# Designing a minibinder against a Rieske domain-containing protein

The target was a Rieske domain-containing protein from unclassified Flavobacteriales.

Target sequence: MKKKITIILFIISVMLSCERDNNQFPQVNVNINIYTNNPEFFSVNTPGGWIYLNGGVGGILLYRKTFDEFIAYDRASPFNPIDDCKTEVNKDNIIISDPCSESLFLITDGSVIQGPATYGLYRYNTYFDGQNLSIYN

Starting binder sequence: DLFREEQERFIDIAEELLEELPGPPRERRRARVILDYARRNAGSPRGDLALKAAYAILYELAD

This is the structural model for those sequences.
């Protein structure tokens, strides 16, 4: 009895570890600097605004969460980051969809609403000084 | 609490509307998934956002 339970617990532990190893997001260098008063970036002048940028694995989605905080997501889906599909912000400006897998994510934190994706959107570092925004890894 | 109960009332209304509205099966399934998420997260900011997104789909289905 105890030997079988121990073996089962060991197998479960190994399986959980293997799952972590299969979902790493590809790394590319990102170093983007934006002057937010530039007319090109007017869509992110107020909280709730967003814009697509070039860069990263599949492109970058820049989202203004508050007057002081931006979030930058990679547009490659965490489900299959190397395919040609890019996540898209829906017309509601709230839901982000992966058109290939039909995974859904929440724009405010990148968390999964619906799989098959199991990880949230990949996020870059941001630093905003009130006028200039840096996006980097 | 009363905030959660109000959100659940709006979710119930949205589910009833979804049953009445015709539309592409894919958009109807998306609305259903988002409403289920809103119900699981009722009483929270995530739930409120999901509910707003579901109503946006319902407006498109009614158009």
């Amino acid at each position: 009895m105890k030997k079988k339970i121990t073996i089962i617990l060991f197998i479960i532990s190994v399986m959980l570890s293997c799952e972590r190893d299969n979902n790493q997001f590809p790394q590319v260098n990102v170093n983007i600097n934006i002057y937010t008063n530039n007319p090109e970036f007017f869509s992110v002048n107020t909280p709730g605004g967003w814009i697509y940028l070039n860069g990263g694995v599949g492109g970058i989605l820049l989202y203004r969460k508050t007057f002081d905080e931006f979030i930058a997501y990679d547009r490659a889906s965490p489900f299959n980051p190397i395919d040609d599909c890019k996540t898209e912000v829906n017309k509601d400006n709230i839901i982000i969809s992966d058109p290939c897998s039909e995974s859904l994510f929440l724009i405010t934190d990148g968390s999964v609403i619906q799989g098959p994706a199991t990880y949230g959107l990949y996020r870059y570092n941001t630093y905003f000084d009130g006028q200039n925004l840096s996006i980097y890894n | 609490d009363l905030f959660r109960e109000e959100q659940e009332r709006f979710i119930d209304i949205a589910e009833e509307l979804l049953e009445e509205l015709p539309g592409p099966p894919r958009e109807r399934r998306r609305a259903r998934v988002i409403l289920d998420y809103a119900r699981r997260n009722a009483g929270s900011p995530r739930g409120d956002l999901a509910l707003k997104a579901a109503y946006a789909i319902l407006y498109e289905l009614a158009d």

All structures and binding effects described here were predicted by computation, and none was measured in an experiment.

## The surface around target I94 and L106

The first design carried A53→R/A56→I in binder helix 3, and its predicted affinity was far lower than that of the starting sequence, which remained the reference. Binder A53 had nestled against target D92, I94 and I95, while A56 only grazed D92. With both enlarged, the binder could no longer be placed reliably on the target. An arginine beside an aspartate looks attractive, but there was probably too little room for at least one of the new side chains.

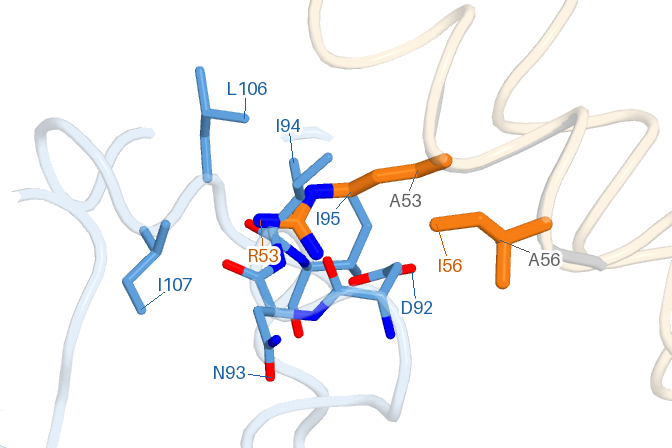
A53→R/A56→I laid onto the reference pose near target D92, I94 and I95, with old side chains in gray, new ones in orange and target residues in blue. The close-ups each come from a single predicted structure, whose polar contacts are dashed; the discussion ignores those that don't recur across predictions.

Y37→M/L49→V, spanning helices 2 and 3, was predicted to impair binding severely. In the reference, binder Y37 lay against target I113, and binder L49 reached target I94, L106 and T108. The variant had no dependable binding mode. Valine is shorter than leucine and may have fallen short of that largely nonpolar patch, although losing the aromatic ring could also have mattered.

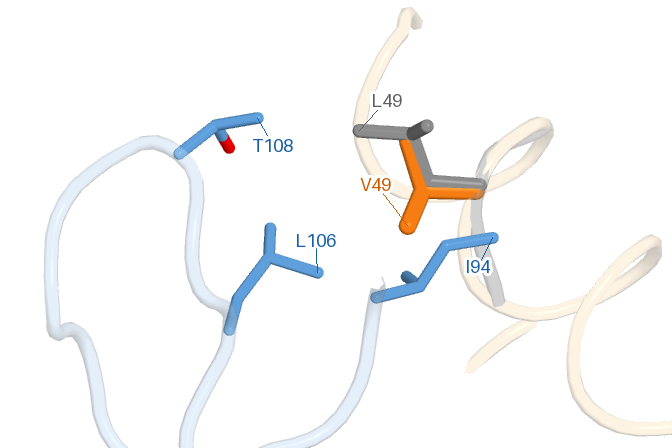
L49→V overlaid on the reference pose, with target I94, L106 and T108.

With V33→Y/L49→V, predicted affinity was again far lower. Binder V33, on helix 2, had rested against target Q114, and the edited binder found no convincing placement. The repeat cast suspicion on valine at 49, but that edit was never tried alone, and a bulky tyrosine at 33 could have caused trouble of its own.

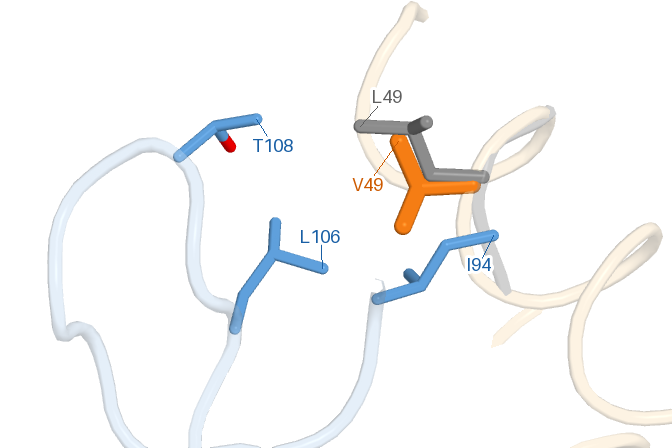
The L49→V edit of this pair, superimposed on the reference beside target I94, L106 and T108.

## The end of helix 3 and target K91

E60→D was predicted to improve binding, and this design became the reference. Binder E60 had made only marginal contact with target K91, whereas D60 formed a salt bridge with it. Since the charge was unchanged, the likely explanation is geometric: aspartate is one methylene shorter and may have held its carboxylate in a better spot, with less flexibility to lose.

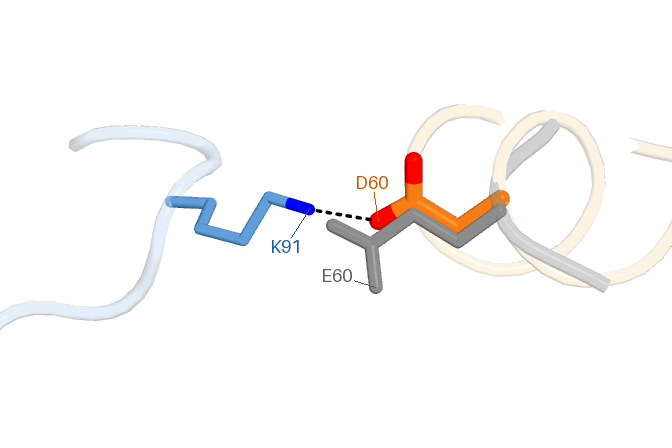
E60→D beside target K91.

## Helix 2 and neighbouring helix 1

R30→I/Y37→M, both on helix 2, gave a much lower predicted affinity. Binder I30 kept the arginine's contact with target L104, and M37 touched target L106 as well as I113. Elsewhere, binder R46 gained a hydrogen bond to target S111 and binder A56 settled against target D92, but the salt bridge from binder R26 to target E102 disappeared. The new contacts may not have made up for that bridge or the tyrosine ring, though neither edit could be blamed individually.

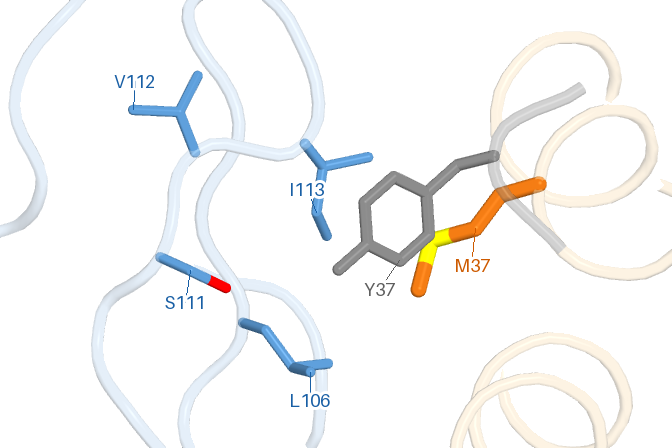
Y37→M among target L106, S111, V112 and I113.

Predicted affinity was higher with V33→A, which was carried forward. Alanine still met target Q114, as valine had, while binder L49 lost contact with target L106. Those contacts do not explain the gain. A smaller side chain may have let helix 2 sit more comfortably, which would also fit the poor showing of the design with tyrosine here.

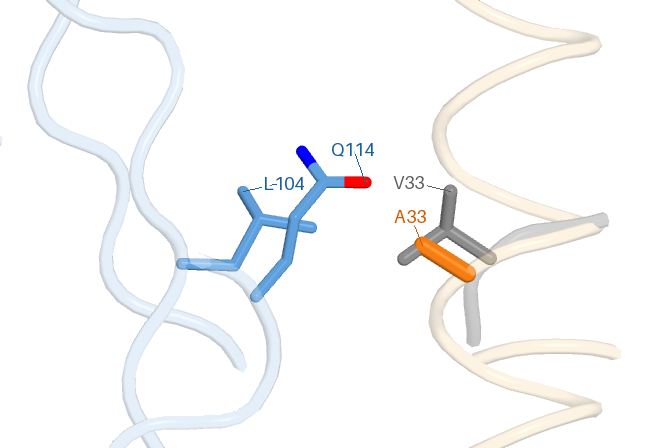
V33→A with target L104 and Q114.

F10→R, on helix 1, was predicted to improve binding and joined the reference. Neither phenylalanine nor arginine made a lasting contact with the target. Any benefit was presumably indirect, perhaps through the binder's overall charge or the arrangement of its helices.

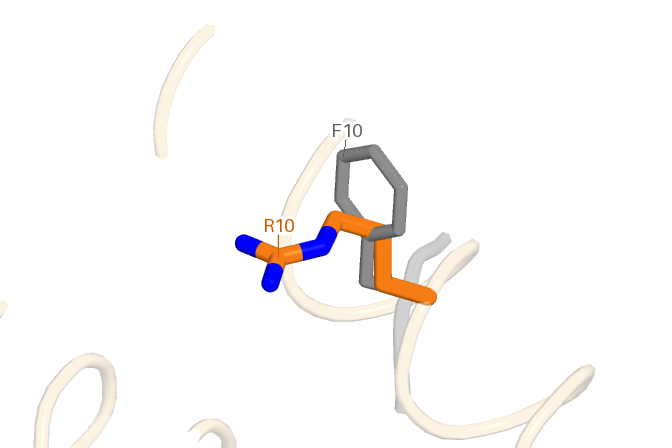
F10→R, with no target residue near enough to be drawn.

Back on helix 2, I34→W sharply lowered predicted affinity. Binder I34 had fitted against target I95 and L104, an aliphatic side chain meeting aliphatic partners on the target's strands. With tryptophan, no trustworthy complex emerged. Both residues are hydrophobic, so the size and rigid shape of the indole were the likely problem.

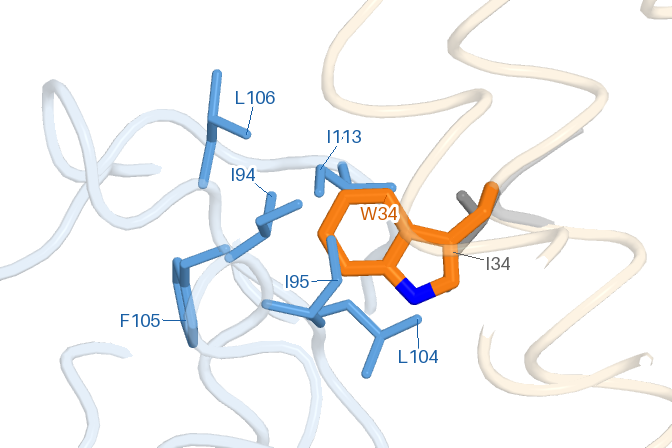
I34→W laid onto the reference pose, near target I95, L104, L106 and I113.

## Along helix 3

A56→N left predicted affinity about the same, and alanine was retained. Like alanine, asparagine only skimmed target D92, so its amide apparently found little to do. Other contacts shifted without net benefit: binder R26 paired with target E102, binder Y37 met target V112 and binder L49 met target I94, while binder R46 came away from target L106.

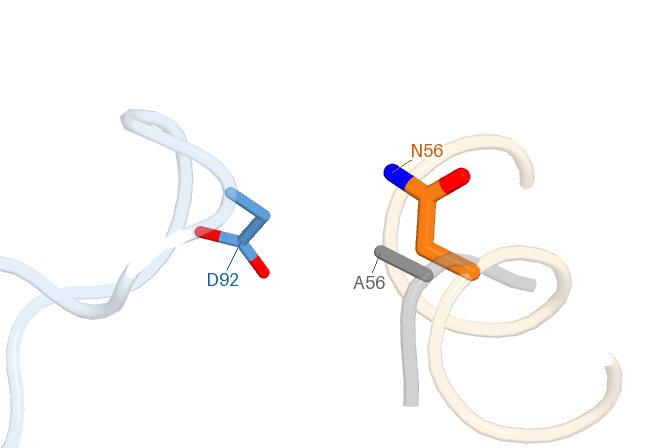
A56→N next to target D92.

The design with P45→E/L49→M had a higher predicted affinity and became the reference. Binder P45 had lacked a steady partner, but E45 formed a salt bridge with target K65. Binder L49 had by then been touching only target T108, whereas M49 covered I94, L106 and T108. On helix 2, R26 took over from R29 in the bridge to target E102, and I34 lost touch with target L104.

Both edits made chemical sense, since glutamate complements lysine and a long, flexible methionine can adapt to an uneven nonpolar surface. A need for reach at 49 would also agree with the valine designs. Because the two edits arrived together, however, the credit could not be divided.

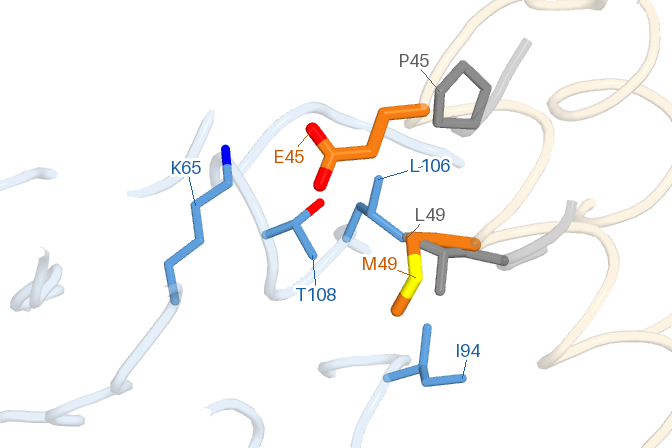
P45→E/L49→M with target K65, I94, L106 and T108.

## The rim of the interface and positions beyond it

R29→Y, on helix 2, was predicted to impair binding greatly. Old and new side chains alike only brushed target Q114, so direct contacts did not account for the drop. Binder R29 had bridged to target E102 in an earlier reference, and its positive charge may have remained useful near that acid.

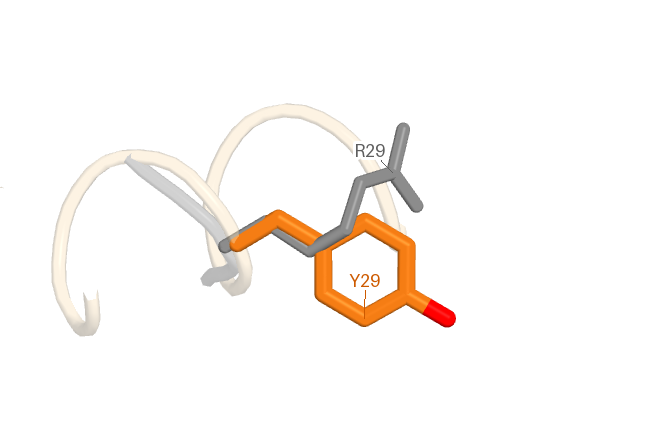
R29→Y, with no target residue within drawing distance.

Reversing a charge on helix 1 with R9→E made no real difference to predicted affinity, and the edit was not kept. Neither residue engaged the target consistently. This argued against net positive charge as a simple explanation for the earlier gain at binder position 10.

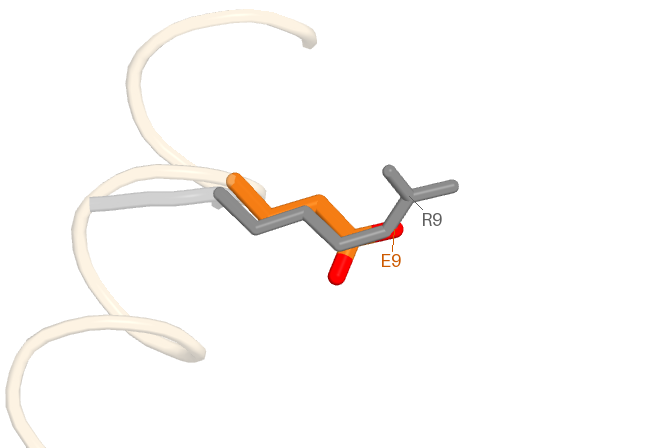
R9→E, with no target residue close enough to appear.

Predicted affinity was essentially unchanged by A56→S, so the reference stood. Serine remained at the fringe of target D92, just as alanine had. Together with the asparagine design, this suggested that the helix 3 position tolerated modest polar side chains without profiting from them.

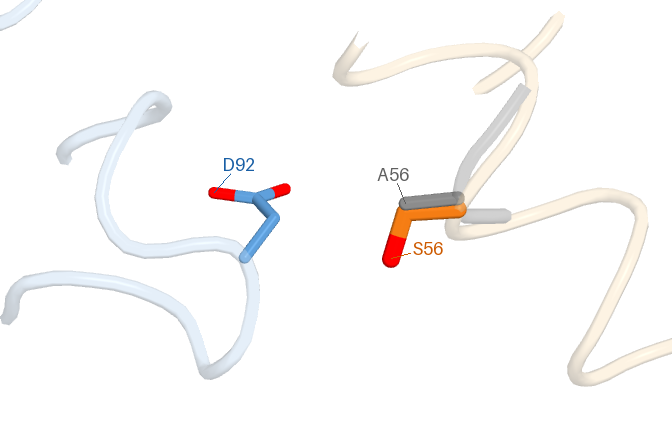
A56→S alongside target D92.

## Opposite target E102 and L104

R30→E was predicted neither to improve nor to impair binding, and was set aside. Glutamate leaned on target L104 as arginine had, suggesting that this helix 2 contact relied on the side chain's carbon stem more than its charge. Nearby, binder R29 gained a salt bridge to target E102, while binder R26 exchanged its own bridge for a simple packing contact with that residue.

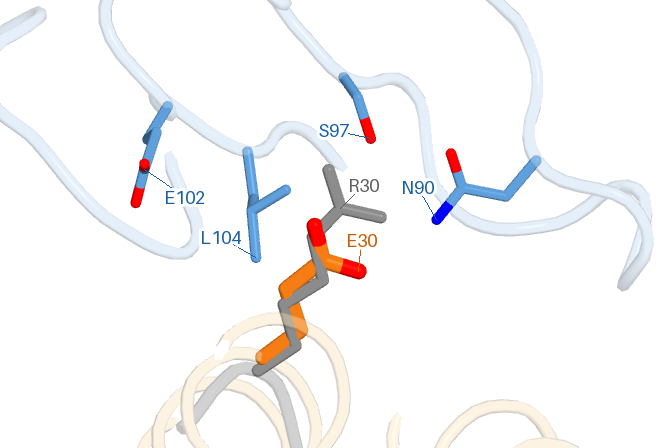
R30→E with target N90, S97, E102 and L104.

The combination D12→R/R30→E also left predicted affinity level with the reference and was not adopted. Binder position 12, on helix 1, had no persistent target partner before or after, and E30 again lay against target L104. Binder R29 gained the bridge to target E102, and this time binder R26 added packing there without giving up its own bridge. Extra ion pairing on the same acid apparently added little.

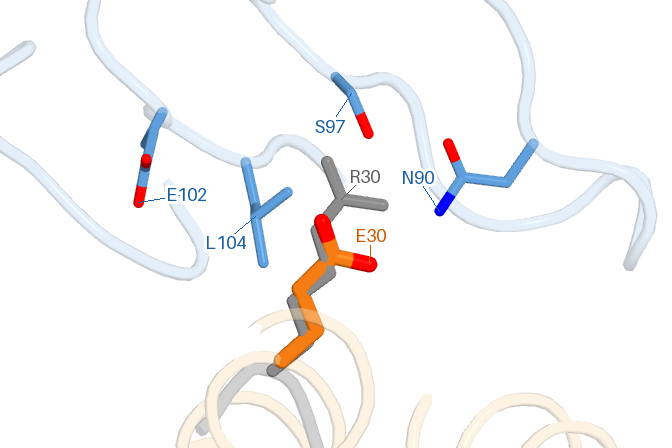
The R30→E edit of this pair, near target N90, S97, E102 and L104.

## The connecting loop and helix 3

A42→V, in the loop between helices 2 and 3, had no appreciable effect on predicted binding. Neither side chain stayed in contact with the target, so the added methyl groups seemingly had nothing there to cover. The reference kept its alanine.

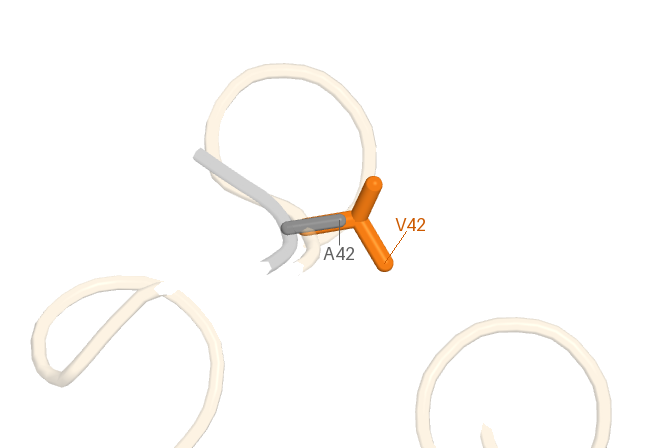
A42→V, with no target residue in range to be drawn.

With L61→F, near the binder's C-terminus, predicted affinity was about the same, and leucine stayed. Although it adjoined binder D60 and its salt bridge, position 61 made no sustained target contact with either side chain.

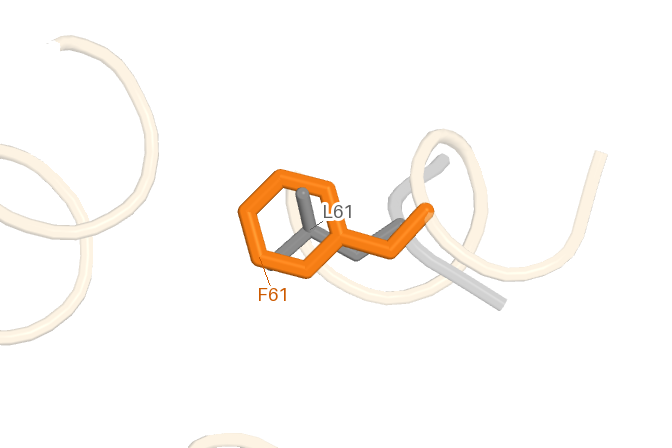
L61→F, with no target residue near enough to show.

A53→H was predicted to impair binding severely. Binder A53 had tucked its methyl group against target I94 and I95, and with histidine the binder's placement became unreliable. This single edit isolated position 53 as sensitive. A larger, polar ring probably could not fit that close nonpolar contact, and the same reasoning would apply to the arginine in the first design.

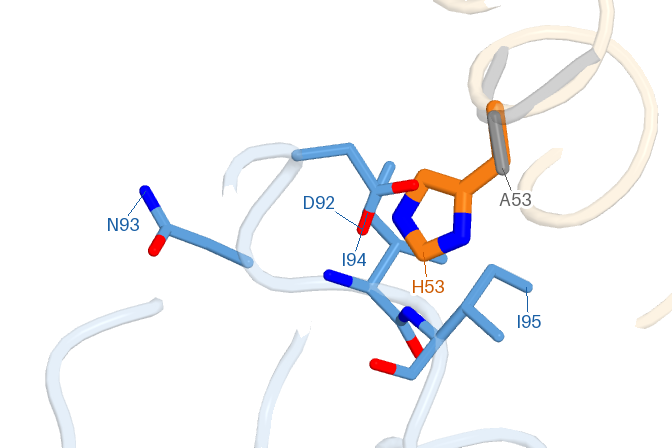
A53→H overlaid on the reference pose, with target D92, N93, I94 and I95.

## The whole interface

The best design carried F10→R/V33→A/P45→E/L49→M/E60→D. Its predicted affinity was far higher than that of the starting binder, and its interface was modelled with confidence.

Final binder sequence: DLFREEQERRIDIAEELLEELPGPPRERRRARAILDYARRNAGSERGDMALKAAYAILYDLAD

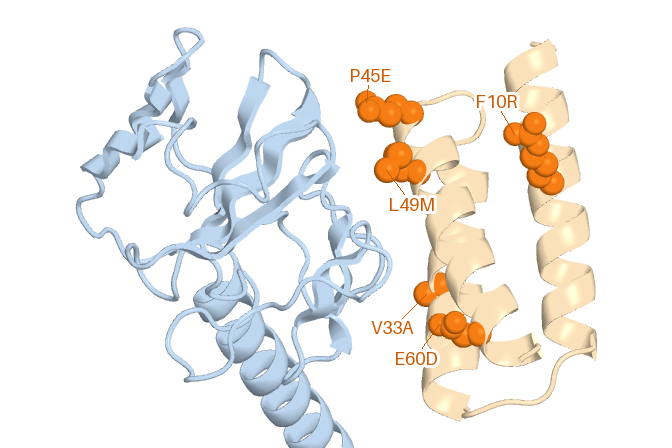
The whole final complex, with the target in pale blue, the binder in pale orange and the side chains that differ from the start as orange spheres.

The predictions favored a closely fitted nonpolar centre: alanine at binder 53 against target I94 and I95, isoleucine at 34 against target I95, and alanine at 33 against target Q114. They also favored methionine at 49, across target I94, L106 and T108, at least when paired with glutamate at 45. Binder Y37 covered target L106, V112 and I113 and hydrogen-bonded to S111, and both designs that replaced it fared badly, though each carried a second edit.

Around that centre, the preferred design matched charges, with binder D60 and E45 facing target K91 and K65, and binder R26 and R46 facing target E102 and D109. Binder R46 also lay against target L106, and binder R40 hydrogen-bonded to the backbone of target I113. Arginine was favored over the aromatic alternatives at binder 10 and 29 for less clear reasons, while position 30 accepted either charge beside target L104. Above all, the predictions argued against adding bulk at binder 34 or 53 and against tyrosine at 29, and more tentatively against enlarging 33 or shortening 49.